# An antibody Fv against a bacterial sulfur carrier protein

The surface this antibody covered on the bacterial molybdopterin biosynthesis sulfur carrier protein was a largely hydrophobic patch of strands and adjoining loops. Basic side chains lined its rim, and a loop bearing glycine, arginine and histidine lay to one side. All structures and binding effects described here were predicted by computation, not measured.

Target sequence: MTIFVKLFAGFRENRFKVAKREVKDDCTIADVLEQLGIKEPELGVALIDGRHVTSDQVLHAGVTISLFPKVGGG

Starting Fv: VH: QVQLQESGPGLVKPSQTLSLTCSFSGFSITDEYYAYGWIRQPSGKGLEWLAYIYYSGDANYNPSLKSRLTISKDTSKNQVSLKITSVTAADTAVYFCARSYAHLFDYWGQGTLVTVSS VL: DIQMTQSTSSLSASVGDRVTITCRASQRINKLLAWYQQKPGKAVKLLIYYADKLQSGVPSRFSGSGSGTDYTLTISSLQQEDFATYFCQQFFTLPPTFGQGTKLEIK

Folding the sequences together gives this model.
């Protein structure tokens, strides 16, 4: 199935800003993070079509996911 | 320190285009964590999100107003602007600019009143 | 769109009182709720995010709670500077939407 992945801030470094990707059926946010070499503790926010989701969220064909690293400081 | 300052025309006639500018100080709008955008409050009413834009140029608009809204950025001036076309009295409001992280608004300006009147 | 409802439009209280303001979402929002303080002519201030997290620089007398659709903001001992309008906002999904506000007035 086809999905679109948007990366933000430091996740873009040595990767991409936006990419169209072909992924397996029942692919999760966690599966995409693994494919990108992003560890789950580095993830600050994940969105599907502007909606906050957790990393175990199963994806549907045609969705756009947005991945933000954790904001530093505290 | 982070500051946001709205600038607007004060008064606009019906059917014209309303143009707003937000100037940022204490940080650059090139930070890719954040979006920058606009929220308005009509007199005696609640807050209504209009749009926001990321440094990349990706923009999100309130679907109910999308056909009349254009948000843009000028990174050299550290500014974000909003245009609202074909204004009516219903567009009379205090307009706030704000910084967003994942739809949460952590810094706001003090607002600027725009009145749409003949 | 998710509707946010603050059932009380105004509330009178005295300095030192404990005040509770409520907010209800039209669907579950997974604690992705913020509270804001608004005073006329002033920048709006973020107080609480993720339903119960205190924003940096906000006094500890402010606290938030709730889950699912029902959320509250509590001021444990009201101060003179706390007389303002308080808005809730869901940031679970686009478009972000706000409650109509609760004005806290001096008794």
């Amino acid at each position: 199935m086809t999905i679109f992945v948007k990366l933000f801030a430091g996740f873009r470094e040595n990767r991409f800003k936006v990419a169209k990707r072909e992924v397996k059926d029942d692919c999760t946010i966690a599966d995409v993070l693994e494919q990108l070499g992003i560890k789950e503790p580095e993830l600050g926010v994940a969105l599907i079509d502007g909606r906050h989701v957790t990393s175990d969220q199963v994806l549907h064909a045609g969705v756009t996911i947005s991945l933000f690293p954790k904001v530093g400081g505290g | 320190q982070v500051q946001l300052q709205e600038s607007g025309p004060g008064l606009v006639k019906p059917s014209q285009t309303l143009s707003l500018t937000c100037s940022f100080s204490g940080f650059s709008i090139t930070d890719e964590y954040y979006a920058y955008g606009w929220i308005r409050q009509p007199s005696g009413k609640g807050l209504e999100w209009l749009a926001y834009i990321y440094y990349s140029g990706d923009a999100n608009y309130n679907p109910s107003l999308k056909s009349r809204l254009t948000i843009s950025k000028d990174t050299s001036k550290n500014q974000v602007s909003l245009k609202i076309t074909s204004v009516t009295a219903a567009d009379t409001a205090v307009y706030f600019c704000a910084r967003s992280y994942a739809h949460l608004f952590d810094y706001w300006g003090q607002g600027t009143l725009v009145t749409v009147s003949s | 769109d998710i509707q946010m409802t603050q059932s009380t439009s105004s509330l009178s209280a005295s300095v030192g009182d404990r005040v509770t303001i409520t907010c209800r979402a039209s669907q579950r929002i997974n604690k992705l709720l913020a509270w804001y303080q608004q005073k006329p002519g002033k920048a709006v201030k973020l107080l609480i995010y993720y339903a119960d997290k205190l924003q940096s620089g906000v006094p500890s007398r402010f606290s938030g709670s709730g889950s699912g659709t029902d959320y509250t903001l509590t001021i444990s001992s009201l101060q003179q500077e706390d007389f303002a309008t308080y808005f809730c906002q869901q940031f679970f999904t686009l478009p972000p939407t706000f409650g109509q506000g609760t004005k806290l007035e001096i008794k």

Antibody residues carry the prefix H: or L: for the heavy or light chain, and target residues have no prefix. Numbering runs sequentially along each chain.

In the starting model, the heavy chain covered F8, A9, V45, F68, P69 and V71 and formed salt bridges with K6 and R12. The light chain and CDR-H3 shared the loop of G50, R51 and H52. This Fv was the first running best.

## Design 1: H:Y34R

H:Y34 in CDR-H1, which only grazed V71, was swapped for arginine. Predicted affinity was much lower, and the complex could not be modelled reliably. So light a contact hardly explains the loss, though a positive charge may have been unwelcome beside a valine, or the ring may have supported the antibody loop.

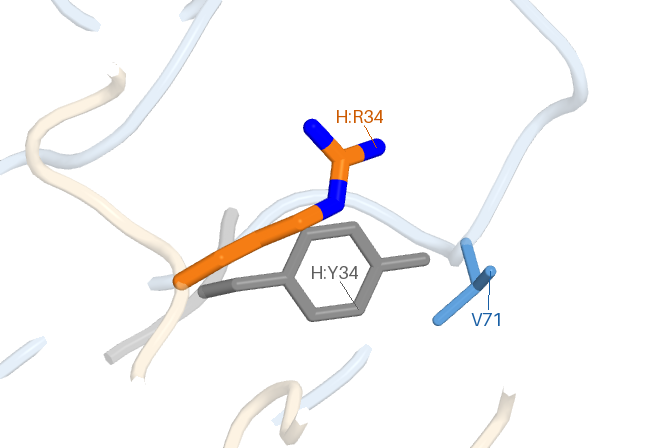
H:Y34R beside V71, with the old side chain in gray, the new one in orange and the target in blue. Each close-up shows one of several predicted models, with close polar atoms joined by dashes; some don't hold up in repeat predictions, and the text doesn't count them.

## Design 2: H:E32M

Methionine replaced H:E32, a CDR-H1 glutamate that lay against the helical residue R12 and formed a salt bridge with it. Computed binding went down sharply. The variant's placement was uncertain, but a neutral side chain cannot keep that charge pair, which was the likely cost.

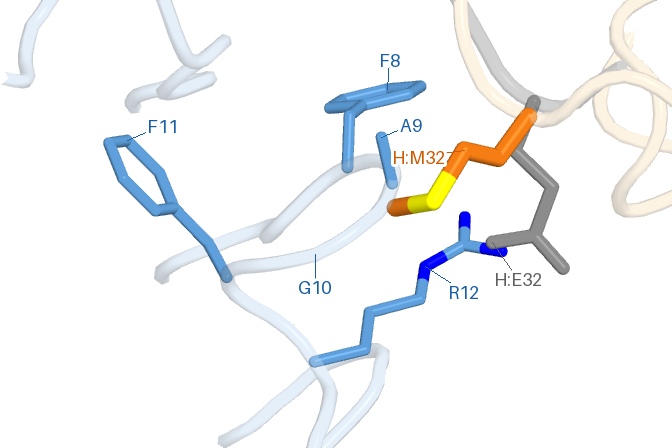
H:E32M laid onto the earlier design's pose, with target residues F8 through R12.

## Design 3: L:T93V

L:T93 in CDR-L3 rested against R51, and the swap to valine exchanged its hydroxyl for a methyl group. The variant was expected to be a weaker binder. No dependable geometry emerged to explain why, although valine's inability to hydrogen-bond through its side chain may have mattered in this polar setting.

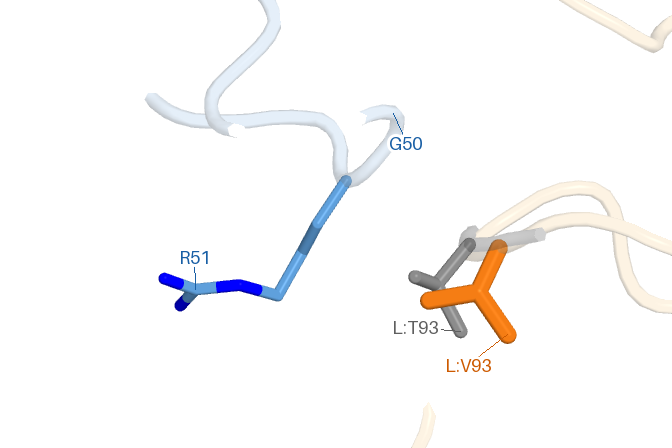
L:T93V next to G50 and R51.

## Design 4: H:A102L

In CDR-H3, H:A102 touched the strand residue V45 and hydrogen-bonded to H52 through its backbone. Swapping it for leucine brought a large predicted loss, with no trustworthy binding mode. With the main chain so near the target, there was probably room for a methyl group and little more.

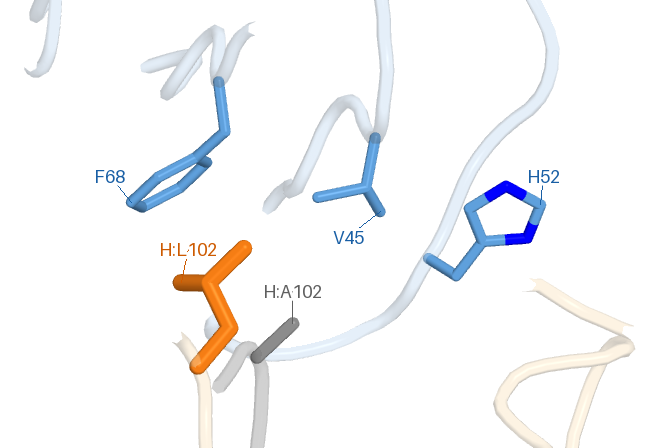
H:A102L among V45, H52 and F68.

## Design 5: L:F92T

Threonine took the place of L:F92, a CDR-L3 residue that lay across R51 and H52 and shared a main-chain hydrogen bond with H52. The swap was expected to reduce affinity greatly, and the antibody could not be placed with confidence. A short polar side chain presumably could not cover the flat faces of arginine and histidine as a ring could.

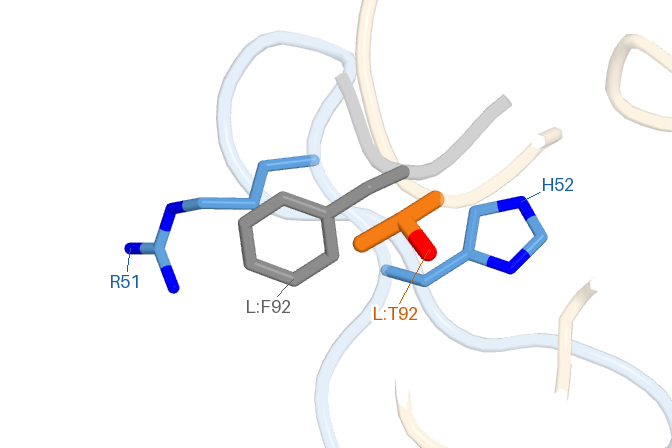
L:F92T alongside R51 and H52.

## Design 6: L:F91I

The neighbouring L:F91, which leaned on H52 and also hydrogen-bonded to it through the backbone, became isoleucine. Predicted affinity was far lower. The new contacts were unresolved, but a β-branched aliphatic residue may have fitted the histidine poorly or shifted the backbone that held it.

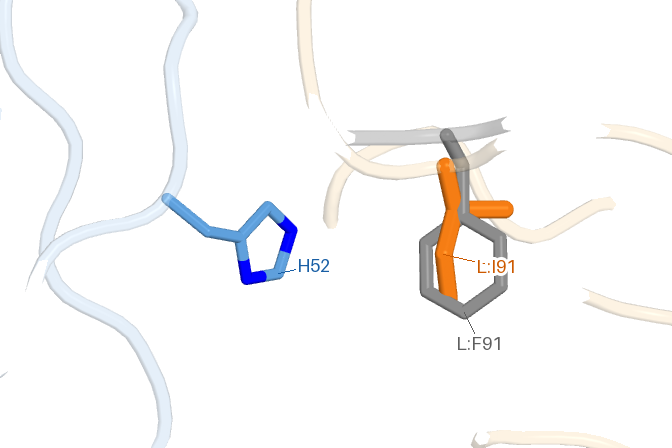
L:F91I with the target's H52.

## Design 7: H:H103T and L:T93W

This design put threonine at H:H103, which hydrogen-bonded to the backbone of G50, and tryptophan at L:T93, which touched R51. Computed binding went down steeply, leaving no credible model of the complex. Threonine may have been too short to reach G50, but this pair alone could not separate that effect from the tryptophan's bulk.

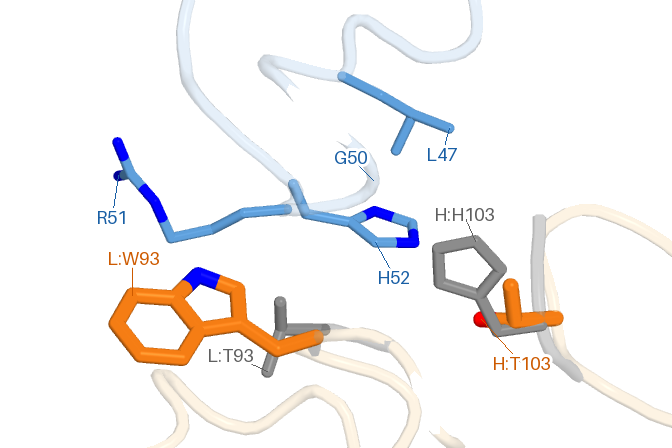
H:H103T and L:T93W laid onto the earlier design's pose, near L47, G50, R51 and H52.

## Design 8: H:Y54W and H:A102M

H:Y54 in CDR-H2, nestled against F8 and F68, became tryptophan, while H:A102 over V45 became methionine. The result was expected to be a much weaker binder, and its orientation on the target was unclear. Crowding at H:102 would agree with design 4, although the larger ring at H:54 could also have contributed.

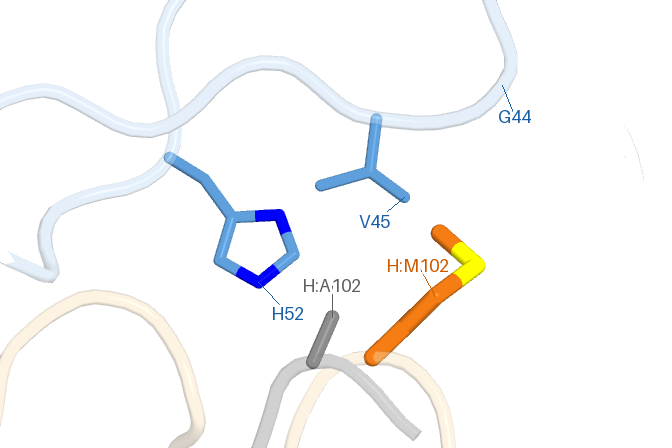
H:A102M superimposed on the earlier design's pose, with G44, V45 and H52.

## Design 9: H:Y33L

Leucine replaced H:Y33 in CDR-H1, where tyrosine had contacted A9, P69 and V71 and hydrogen-bonded to the backbone of K70. There was a large predicted gain, and this design became the running best.

Leucine gave up the hydrogen bond, kept the nonpolar contacts and, in this model, also reached F68. A compact aliphatic side chain probably settled into this hydrophobic spot well enough to outweigh the lost bond. An interface hydrogen bond can be worth little when its partners must first shed water.

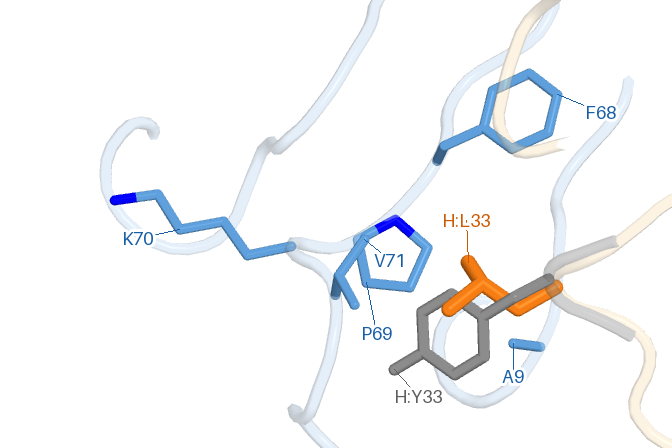
H:Y33L amid A9, F68, P69, K70 and V71.

## Design 10: H:Y101K

With H:Y33L carried forward, H:Y101 in CDR-H3 was swapped for lysine. The tyrosine had sat against V45, F68 and V71 and hydrogen-bonded to the backbone of P69. Predicted affinity was much lower, and no reliable arrangement was found. Lysine would have removed the ring and put a charge among nonpolar residues, both probably costly.

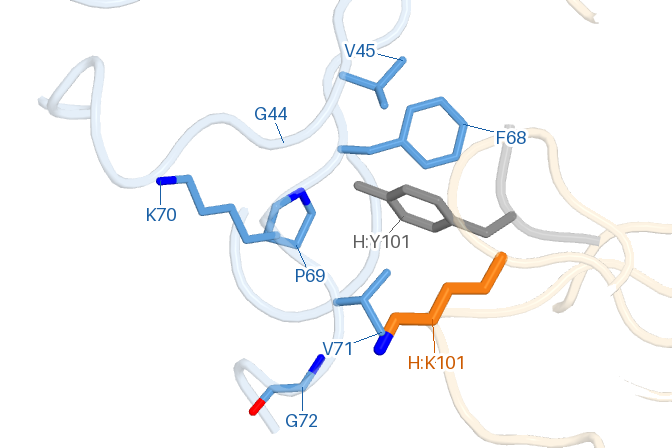
H:Y101K laid onto the earlier design's pose, with target residues including V45, F68, P69 and V71.

## Design 11: H:Y34W and H:S56K

Tryptophan replaced H:Y34 at the edge of V71, and lysine replaced H:S56, a CDR-H2 residue that scarcely reached R12. Computed binding went up, so both swaps entered the running best.

H:W34 made fuller contact with V71, H:K56 stretched along R12 and K17, and H:E32 now touched A9 as well. The additional buried surface plausibly helped, though neither swap can be credited alone. Lysine was an odd partner for basic residues, and any benefit from it more likely came from its hydrocarbon stem than its charge.

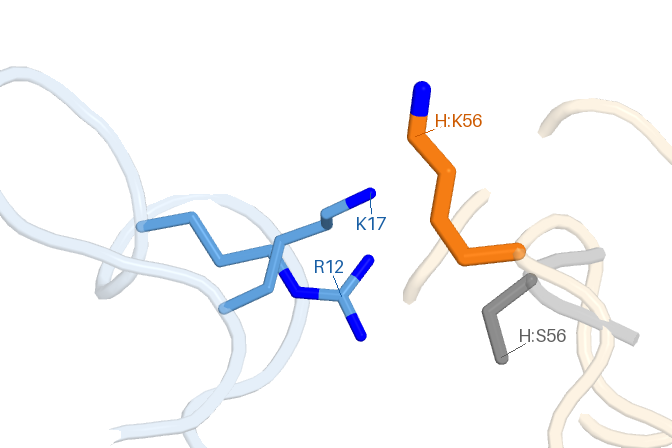
H:S56K near R12 and K17.

## Design 12: L:L32I

L:L32 in CDR-L1, which abutted H52, was swapped for its isomer isoleucine. This was expected to enhance affinity, and the design became the running best. Isoleucine touched the same histidine, so the contacts did not explain the gain. Moving the branch point may simply have improved the fit.

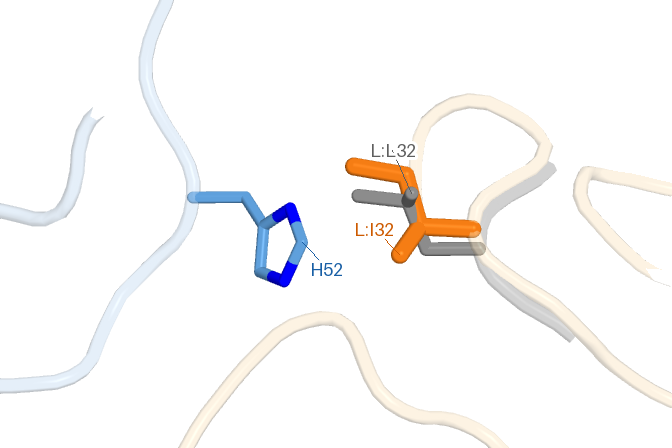
L:L32I beside H52.

## Design 13: H:Y101F

Phenylalanine removed just the hydroxyl of H:Y101, the residue that covered V45, F68 and V71 and bonded to the P69 backbone. The predicted loss was large.

The ring kept its hydrophobic partners, but the bond to P69 was gone. So was a main-chain hydrogen bond between L:L94 and G50 that the running best had acquired. Unlike the hydroxyl at H:33, this one seemed to be an anchor, perhaps helping to seat the whole Fv.

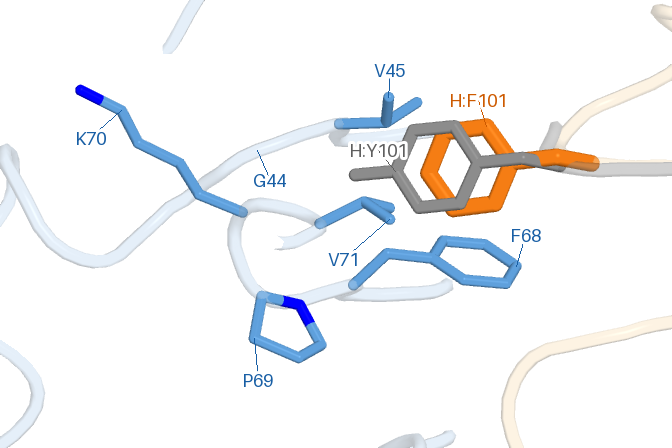
H:Y101F with G44, V45 and the stretch from F68 to V71.

## Design 14: L:F92N

Asparagine replaced L:F92, which spanned R51 and H52 and bonded to the H52 backbone. Predicted affinity was lower. That main-chain bond survived, but the side-chain packing disappeared, and L:L94 lost both its hydrogen bond and its packing with G50. As with threonine in design 5, a small polar residue seemed unable to hold CDR-L3 against the target loop.

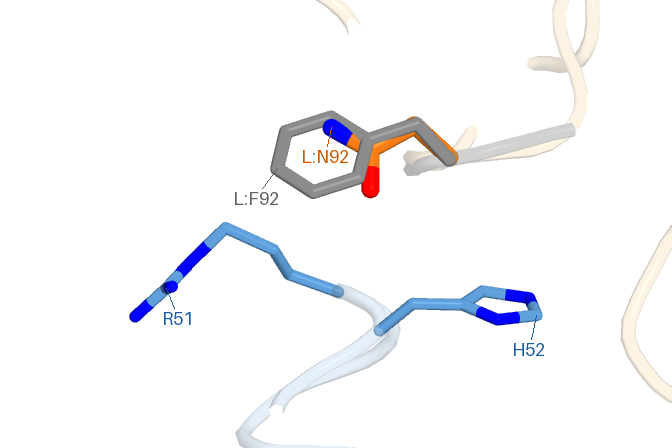
L:F92N next to R51 and H52.

## Design 15: L:I32L and L:F91Y

L:I32 went back to leucine and L:F91 became tyrosine. Both old residues had touched H52, with L:F91 also bonding to it through the backbone. Computed binding went down.

The new residues kept those interactions, but L:L94 again came away from G50. Given design 12, the return to leucine could account for the loss, so the effect of the added hydroxyl remained uncertain.

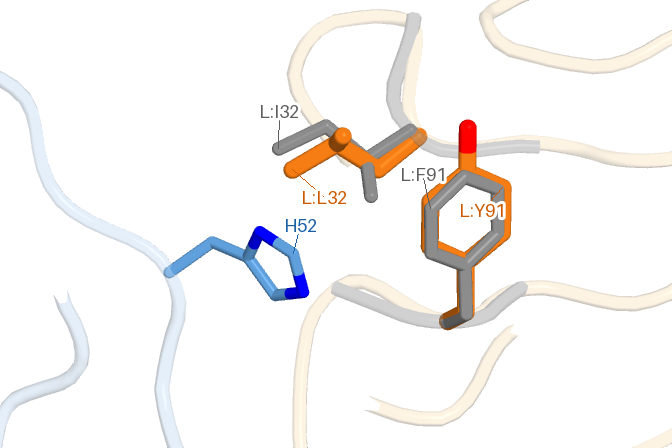
L:I32L and L:F91Y around H52.

## Design 16: L:T93W

L:T93, still resting on R51, was swapped for tryptophan, this time alone. Predicted affinity was essentially unchanged, and the running best kept its threonine.

Tryptophan lay over G50 and R51 and hydrogen-bonded to the backbone of D49, but the cost of ordering and desolvating it may have offset these contacts. Its tolerance here pointed to H:H103T as the likelier cause of the loss in design 7, although the backgrounds differed.

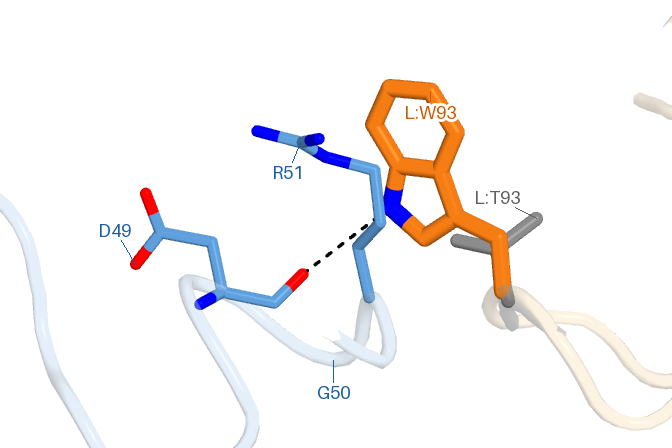
L:T93W alongside D49, G50 and R51.

## The best design

Design 12 ranked highest overall. It carried H:Y33L, H:Y34W, H:S56K and L:L32I, and was expected to be a much stronger binder than the start.

Final Fv: VH: QVQLQESGPGLVKPSQTLSLTCSFSGFSITDELWAYGWIRQPSGKGLEWLAYIYYKGDANYNPSLKSRLTISKDTSKNQVSLKITSVTAADTAVYFCARSYAHLFDYWGQGTLVTVSS VL: DIQMTQSTSSLSASVGDRVTITCRASQRINKILAWYQQKPGKAVKLLIYYADKLQSGVPSRFSGSGSGTDYTLTISSLQQEDFATYFCQQFFTLPPTFGQGTKLEIK

Its interface was modelled with confidence. In that model, H:L33 touched A9, P69 and V71, leaving F68 to H:Y54 and H:Y101, and H:K56 lay against K17 despite their like charges.

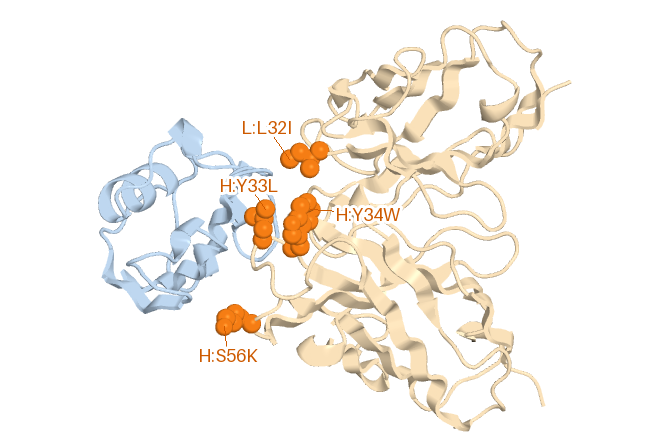
The whole final complex, with the target in pale blue, the binder in pale orange and the side chains that differ from the start as orange spheres.

## What this target wants from a binder

Over the hydrophobic patch, the predictions favored leucine at H:33, a small residue at H:102, and tyrosine at H:101, with its ring on V45, F68 and V71 and its hydroxyl bonded to the P69 backbone. H:Y54 covered F8 and F68 but was never varied alone. Tryptophan at H:34 and lysine at H:56 were favored as a pair.

Around the G50 to H52 loop, they favored isoleucine at L:32, aromatic rings at L:91 and L:92, and probably histidine at H:103. Position L:93 accepted threonine or tryptophan, while valine brought a predicted loss. At the basic rim, glutamate was preferred at H:32 opposite R12, and H:D58 made an untested salt bridge with K6.

The models argued against putting positive charge beside V71, adding bulk at H:102, neutralizing H:32, or removing the CDR-L3 rings or the H:Y101 hydroxyl.